# Mutations in a nanobody directed at the PUA domain of rat NIP7

A loop methionine, flanked by proline and alanine, is the most distinctive residue of this site on the PUA domain of 60S ribosome subunit biogenesis protein NIP7 homolog from Rattus norvegicus. All structures and binding outcomes were computed, and none was tested experimentally.

Target sequence: KYKVWIKPGAEQSFLYGNHVLKSGLGRITENTSQYQGVVVYSMADVPLGFGVAAKSTQDCRKVDPMAIVVFHQADIG

Starting nanobody (VHH): QVQLVESGGALVQPGGSLRLSCAASGFTSPPNALRWYRQAPGKEREWVAGMAAFNGYTSYEDSVKGRFTISRDDARNTVYLQMNSLKPEDTAVYYCNVNTPLEYWGQGTQVTVSS

Structure prediction before any mutation:
């Protein structure tokens, strides 16, 4: 139900098991709470894997570009 | 044990340059990002510069863009901050920060820009 879309520059990093940084965040579903399970998509709506929101939707706007916003759980790789 | 050790802080005149170093050791997992923060007397610690570990993408706080450059030497596990055109408002303790899922901080190095 809750989703995160990541920018093209962040896809390879995620697929290598890295967490998603604010600079790589494209979109996040409204009202995603901190520690909510999310499905991680490319900006082209291709499912890449699963993660946990490290920040709420609102807090994602406040953090520095290098803050972790999604913890990696699993990926299609 | 995870350690971050900053060095290179000094007293410099306005317009001067410094290069800060952050030697990293003891990490069992690769970092997600490498960051520099600073804290001036009486102020909150603020983010200055960062680099995504995977691809080297860099980002800077607006007031330091064009003057500061973050870089790294993977062979030495060292992160640098090259600071040019220093101003009195750059006076602060500069901290190296690394995030994995956990955040790790160095002890800080004092930079003073004064006549």
């Amino acid at each position: 139900k809750y989703k995160v879309w990541i920018k093209p520059g962040a896809e390879q990093s995620f697929l290598y098991g890295n967490h998603v940084l604010k600079s790589g965040l494209g979109r996040i579903t409204e009202n995603t709470s901190q520690y909510q399970g999310v499905v991680v998509y490319s900006m082209a709506d291709v499912p890449l894997g699963f993660g946990v929101a490290a920040k709420s939707t609102q807090d994602c706007r406040k953090v520095d570009p290098m803050a972790i916003v999604v913890f990696h759980q699993a990926d299609i790789g | 044990q995870v350690q971050l050790v900053e060095s290179g802080g000094a007293l410099v005149q306005p317009g001067g340059s410094l290069r800060l170093s952050c030697a990293a050791s003891g990490f069992t997992s690769p970092p997600n990002a490498l960051r520099w923060y600073r804290q001036a007397p009486g102020k909150e610690r603020e983010w200055v510069a960062g680099m995504a570990a995977f691809n080297g993408y860099t980002s800077y706080e607006d007031s330091v863009k064009g003057r500061f450059t973050i870089s790294r030497d993977d062979a030495r596990n060292t992160v640098y901050l090259q600071m040019n055109s220093l101003k009195p408002e750059d006076t602060a303790v500069y901290y190296c920060n690394v995030n994995t899922p956990l955040e790790y901080w160095g002890q800080g190095t004092q930079v003073t820009v004064s006549s």

Numbering ran sequentially along each chain, without an antibody scheme. The methionine, M66, lay in target loop D64–I68, which met all three binder CDRs and framework residues Y37 and W47. Binder CDR2 also reached a target helix bearing Q12, S13 and Y16. Each variant was made by mutating the incumbent, the best binder so far.

## F54Q

F54Q in CDR2 greatly lowered predicted affinity relative to the starting design. The phenylalanine had rested against target Q12, S13 and Y16. The variant could not be placed reliably, suggesting that a flexible amide was a poor substitute for the ring.

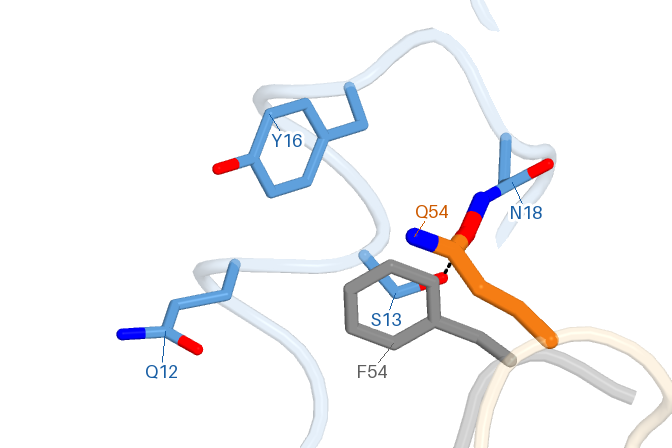
F54Q is shown with the old side chain in gray, the new in orange, and target Q12, S13, Y16 and N18 in blue. Here and below, any dashes link polar atoms that lie close in one sampled model; the discussion ignores those that don't recur across predictions.

## N32S, Y57D and S59R

The variant combining N32S, Y57D and S59R was predicted to bind better and became the incumbent. In CDR1, S32 kept contact with target I68 but lost H19, including a hydrogen bond to its backbone. In CDR2, D57 gave up target S23 and only grazed M66, while the longer R59 reached M66 as well as P65. Binder A52 also met M66, and binder N99 lost its hydrogen bond to the M66 backbone. Repacking around the methionine may have helped, but no single mutation could be credited.

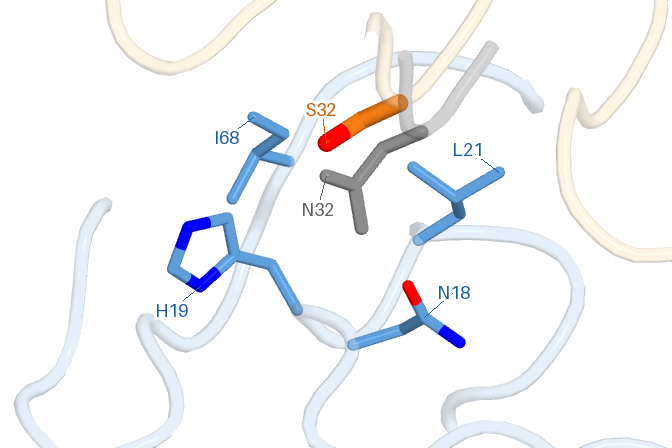
N32S is shown beside target N18, H19, L21 and I68.

## F54R

With F54R in place, the modelled binder fell far short of the incumbent. The phenylalanine here contacted target S13, Y16 and N18; arginine kept only S13 and Y16, and binder A33 lost target L21. A charged, flexible chain probably covered the helix less well.

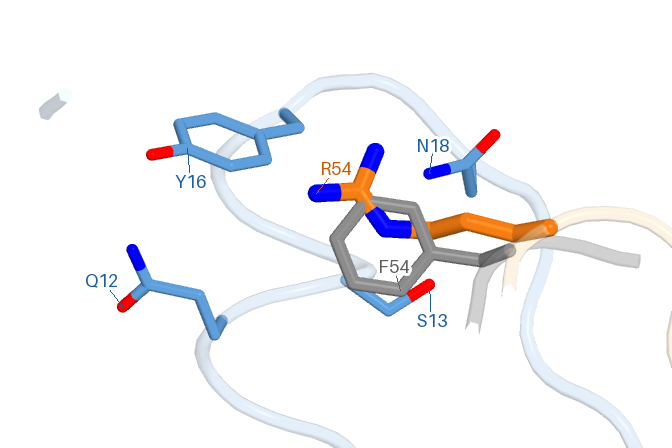
F54R is shown with target Q12, S13, Y16 and N18.

## A33V

A33V in CDR1 sharply reduced computed affinity. Alanine had nestled against target L21 and M66, whereas valine yielded no dependable complex. The space may have been too tight for a branched side chain.

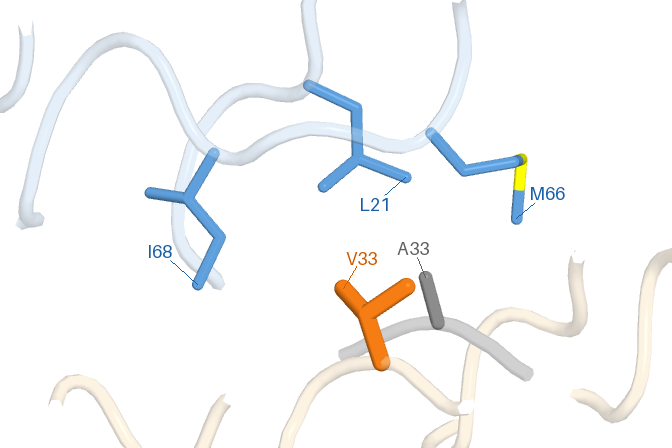
A33V appears among target L21, M66 and I68.

## A33S

A33S was expected to bind better than the incumbent and was carried forward. Serine preserved the contacts with target L21 and M66 and added a hydrogen bond to the M66 backbone. Its hydroxyl apparently supplied a polar partner while remaining small enough to fit.

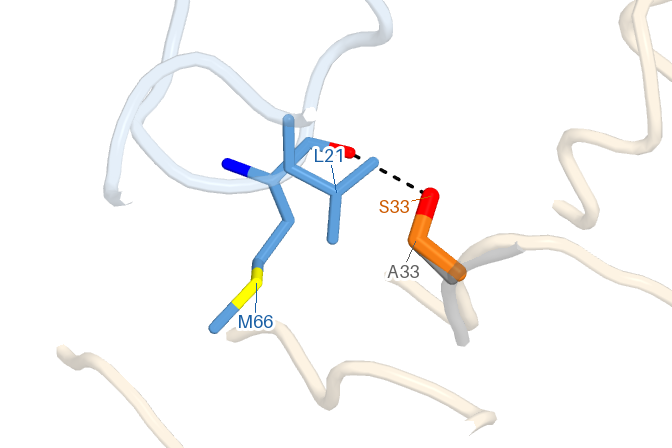
A33S is drawn beside target L21 and M66.

## R35A

With R35A in CDR1, the binder greatly underperformed the incumbent in the predictions. Arginine had formed a salt bridge with target D64 and lain against M66; alanine made no lasting contact. Binder A52 also lost target M66, and binder R59 lost target P65. New packing between binder Y37 and target D64 evidently did not compensate.

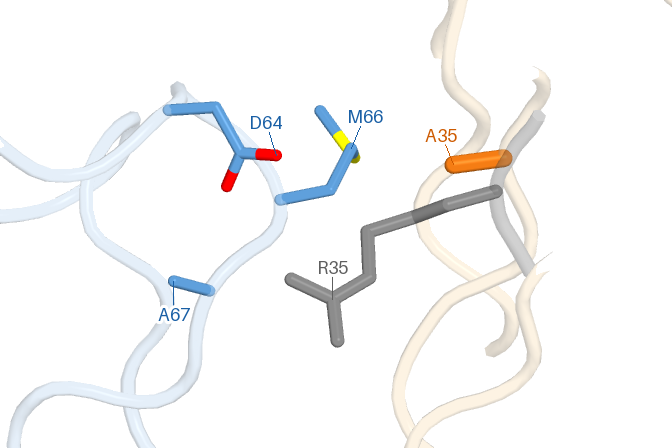
R35A is shown with target D64, M66 and A67.

## T58K

T58K in CDR2 left predicted affinity about the same and was not retained. Both threonine and lysine merely brushed target M66, consistent with a peripheral position.

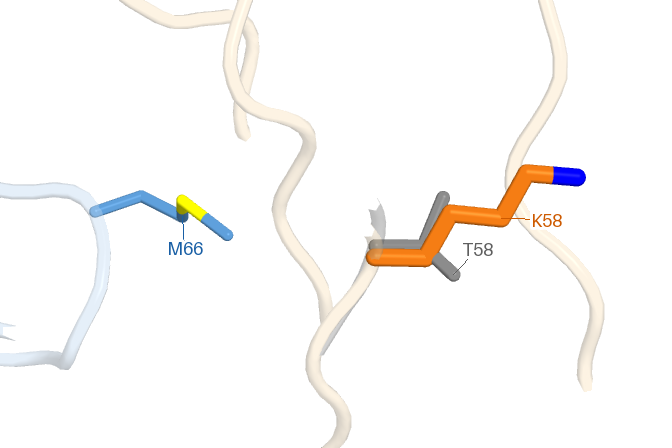
T58K appears near target M66.

## N99L

N99L in CDR3 was predicted to bind better, and this variant became the incumbent. Asparagine, no longer hydrogen-bonded to the target backbone, had contacted only I68. Leucine covered target A67 as well, and its aliphatic side chain probably suited this nonpolar pair better.

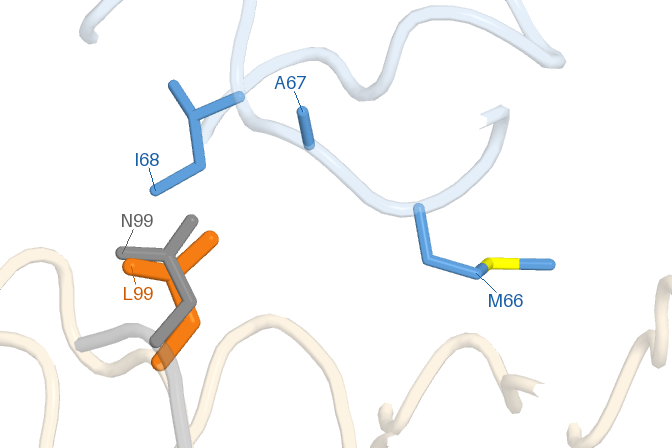
N99L is drawn with target M66, A67 and I68.

## R35H

With R35H, the modelled binder trailed the incumbent by a wide margin. No trustworthy arrangement emerged to compare with the arginine's contacts at target D64 and M66. Histidine, shorter and mostly neutral, was unlikely to reproduce the salt bridge.

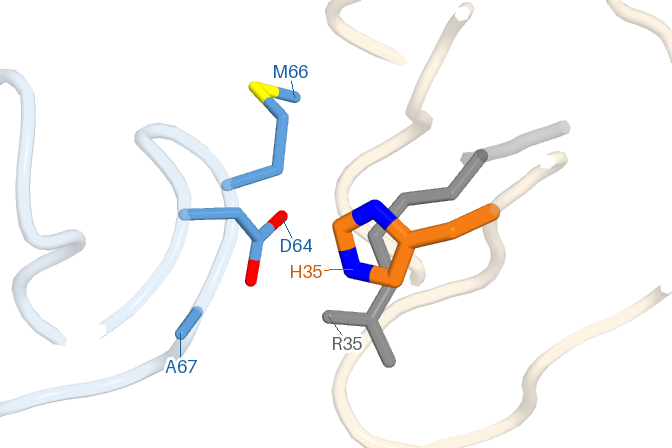
R35H is shown beside target D64, M66 and A67.

## F54R in the S33, L99 background

F54R, applied to the updated incumbent, lowered predicted affinity. Arginine retained target S13 and Y16 but lacked the ring's contact with Q12. The penalty was smaller than before, but both backgrounds favored phenylalanine.

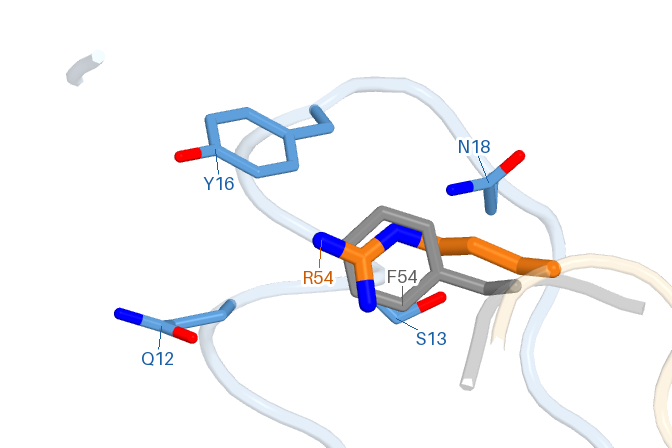
F54R appears alongside target Q12, S13, Y16 and N18.

## D57K, T58M and R59T

Together, D57K, T58M and R59T were expected to bind far worse than the incumbent. Binder residue 57 still skimmed target M66, residue 58 lost its marginal contact there, and T59 touched target P65 and M66 as arginine had. These small contact changes did not explain the large decline or single out a mutation.

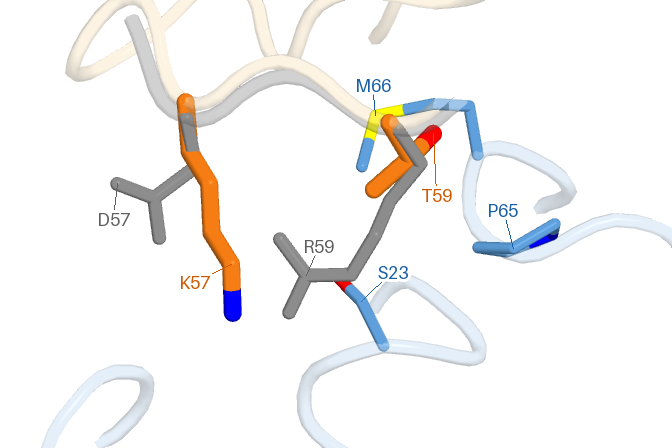
R59T and D57K are shown with target S23, P65 and M66.

## F54L

With F54L in place, computed binding fell far below that of the incumbent. Leucine kept target S13 but lost Q12 and Y16. Hydrophobicity alone seemed insufficient without the reach and flat face of the phenyl ring.

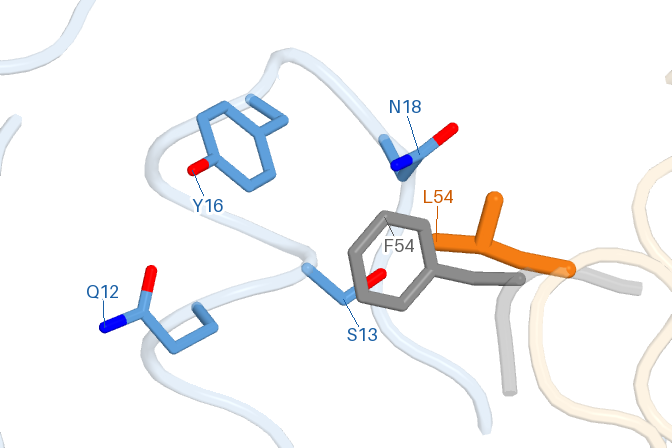
F54L is drawn beside target Q12, S13, Y16 and N18.

## S33A

The reversion S33A reduced predicted affinity. Alanine still touched target M66 but lost the backbone hydrogen bond and, in this background, the L21 contact. This supported the inference that the hydroxyl was useful.

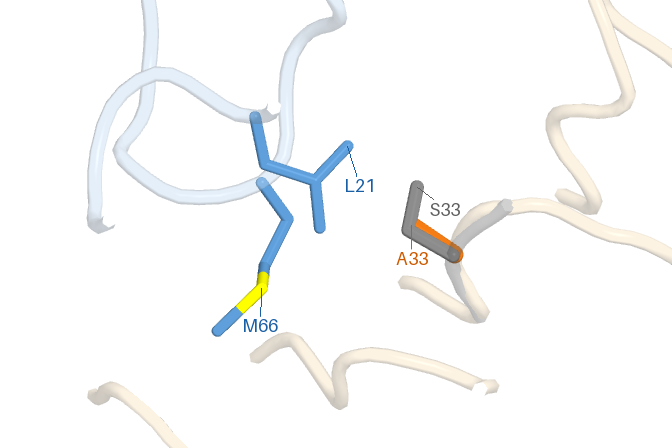
S33A is shown with target L21 and M66.

## L99I

L99I was predicted to bind worse than the incumbent. Isoleucine held target I68 but lost A67, although binder R35 gained packing against target D64. Because the two side chains are isomers, the position of the branch probably mattered.

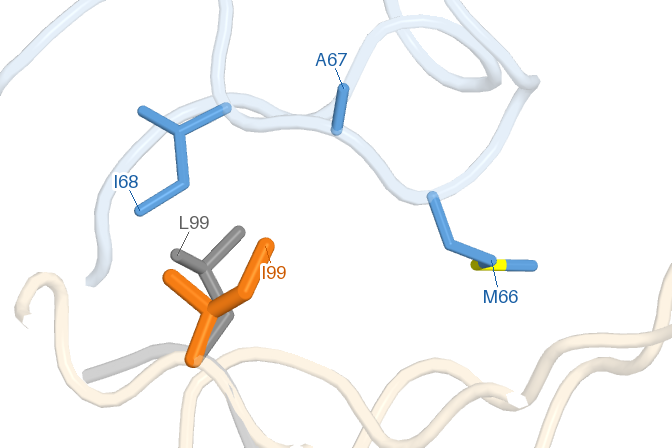
L99I appears beside target M66, A67 and I68.

## R35Y

With R35Y, the binder fared far worse than the incumbent in the calculations. Its position on the target could not be established. Tyrosine offered bulk but no positive charge for target D64, a lack it shared with alanine and neutral histidine.

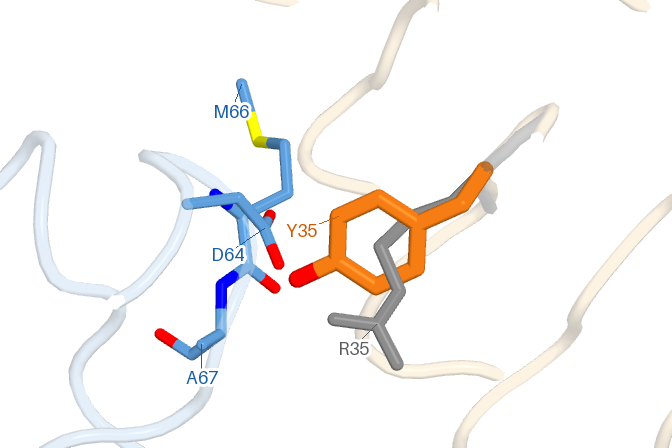
R35Y is laid onto the earlier design's pose, with target D64, M66 and A67.

## F54H

F54H lowered modelled affinity. Histidine kept target S13 and formed a hydrogen bond with N18 but lost Q12 and Y16, while binder S33 lost target L21. The smaller, polar ring's new bond apparently did not repay the lost packing.

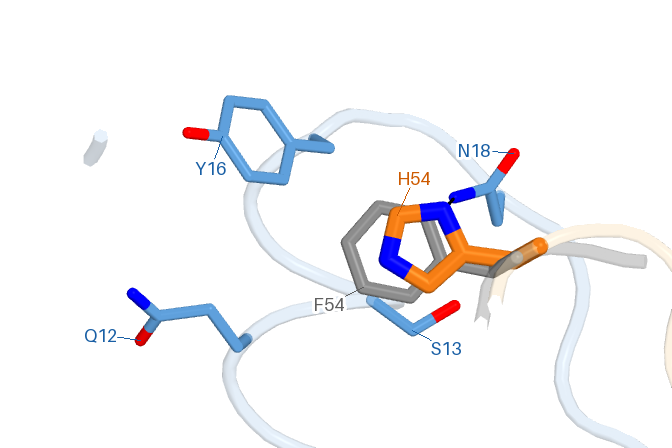
F54H is shown among target Q12, S13, Y16 and N18.

## S32D

S32D was expected to bind worse than the incumbent. Both side chains lay against target I68, so the contacts did not account for the result. Placing a carboxylate beside a nonpolar residue may have carried a desolvation cost.

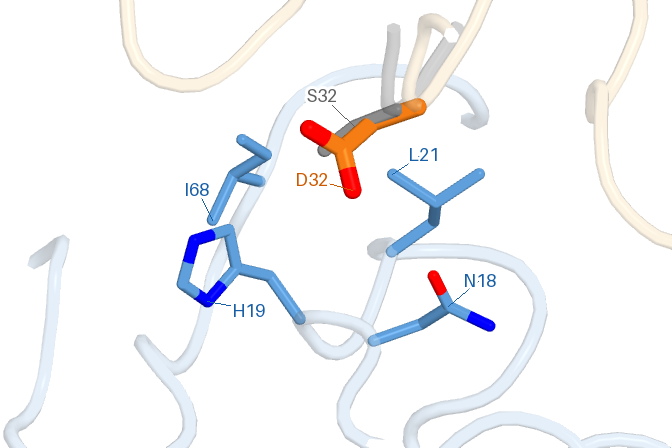
S32D is drawn with target N18, H19, L21 and I68.

## L99Y

With L99Y in place, the binder underperformed the incumbent in predicted affinity. Tyrosine kept target A67 and I68 and added a hydrogen bond to target K55. The contacts left the decline unexplained, although the larger ring may have fitted less comfortably.

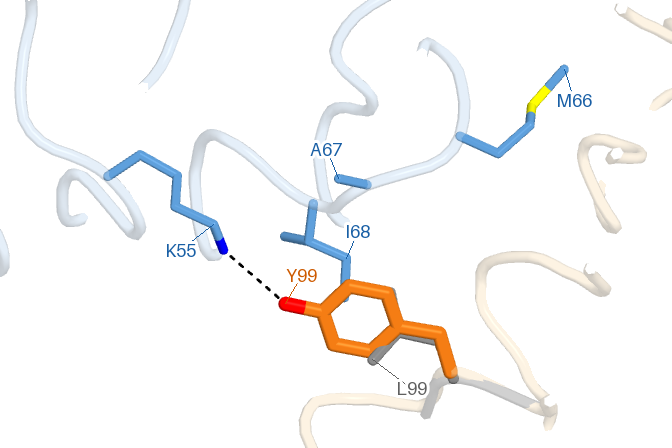
L99Y appears with target K55, M66, A67 and I68.

## F54L, D57G and R59K

Combining F54L, D57G and R59K greatly lowered computed affinity. Binder L54 again lost target Q12 and Y16, keeping S13. Binder G57 remained at the fringe of target M66, and binder K59 preserved the contacts with P65 and M66. F54L alone had caused a large decline and could have accounted for this one.

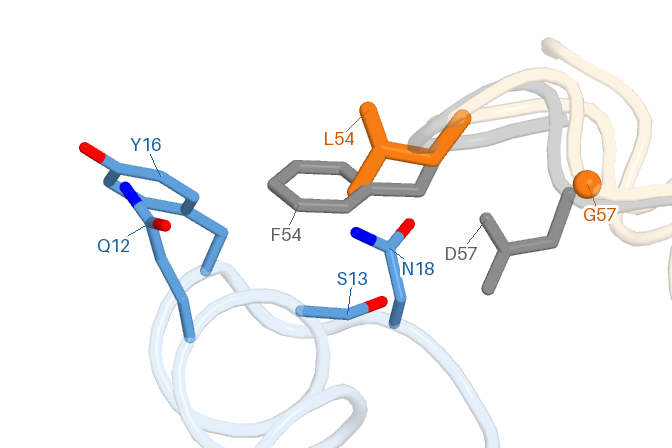
F54L and D57G are shown with target Q12, S13, Y16 and N18.

## The final design and the preferences of the site

The best design carried N32S, A33S, Y57D, S59R and N99L. It was predicted to bind far better than the starting nanobody, with moderate confidence in the modelled interface.

Final sequence: QVQLVESGGALVQPGGSLRLSCAASGFTSPPSSLRWYRQAPGKEREWVAGMAAFNGDTRYEDSVKGRFTISRDDARNTVYLQMNSLKPEDTAVYYCNVLTPLEYWGQGTQVTVSS

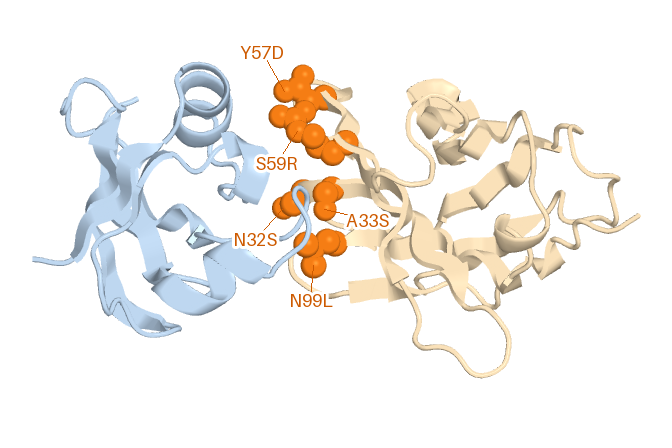
The final complex is shown with the target in pale blue, the binder in pale orange, and side chains that differ from the start as orange spheres.

The predictions favored two binder anchors: arginine at 35, pairing with target D64 beside M66, and phenylalanine at 54, spanning target Q12, S13 and Y16. They also preferred a small hydroxyl side chain at 33 for the target M66 backbone, and leucine at 99 for target A67 and I68. Binder S32, D57 and R59 improved on the starting residues as a group. Binder Y37 hydrogen-bonded to target D64, W47 covered target D64 and P65, and P101 met target F71, but these positions were never varied.

The predictions disfavored every tested replacement of binder R35 or F54, as well as valine at 33, aspartate at 32, isoleucine or tyrosine at 99, and the combination D57K, T58M and R59T. Added hydrogen bonds did not guarantee better predicted binding; the one that accompanied a gain came with little extra bulk and left existing packing intact.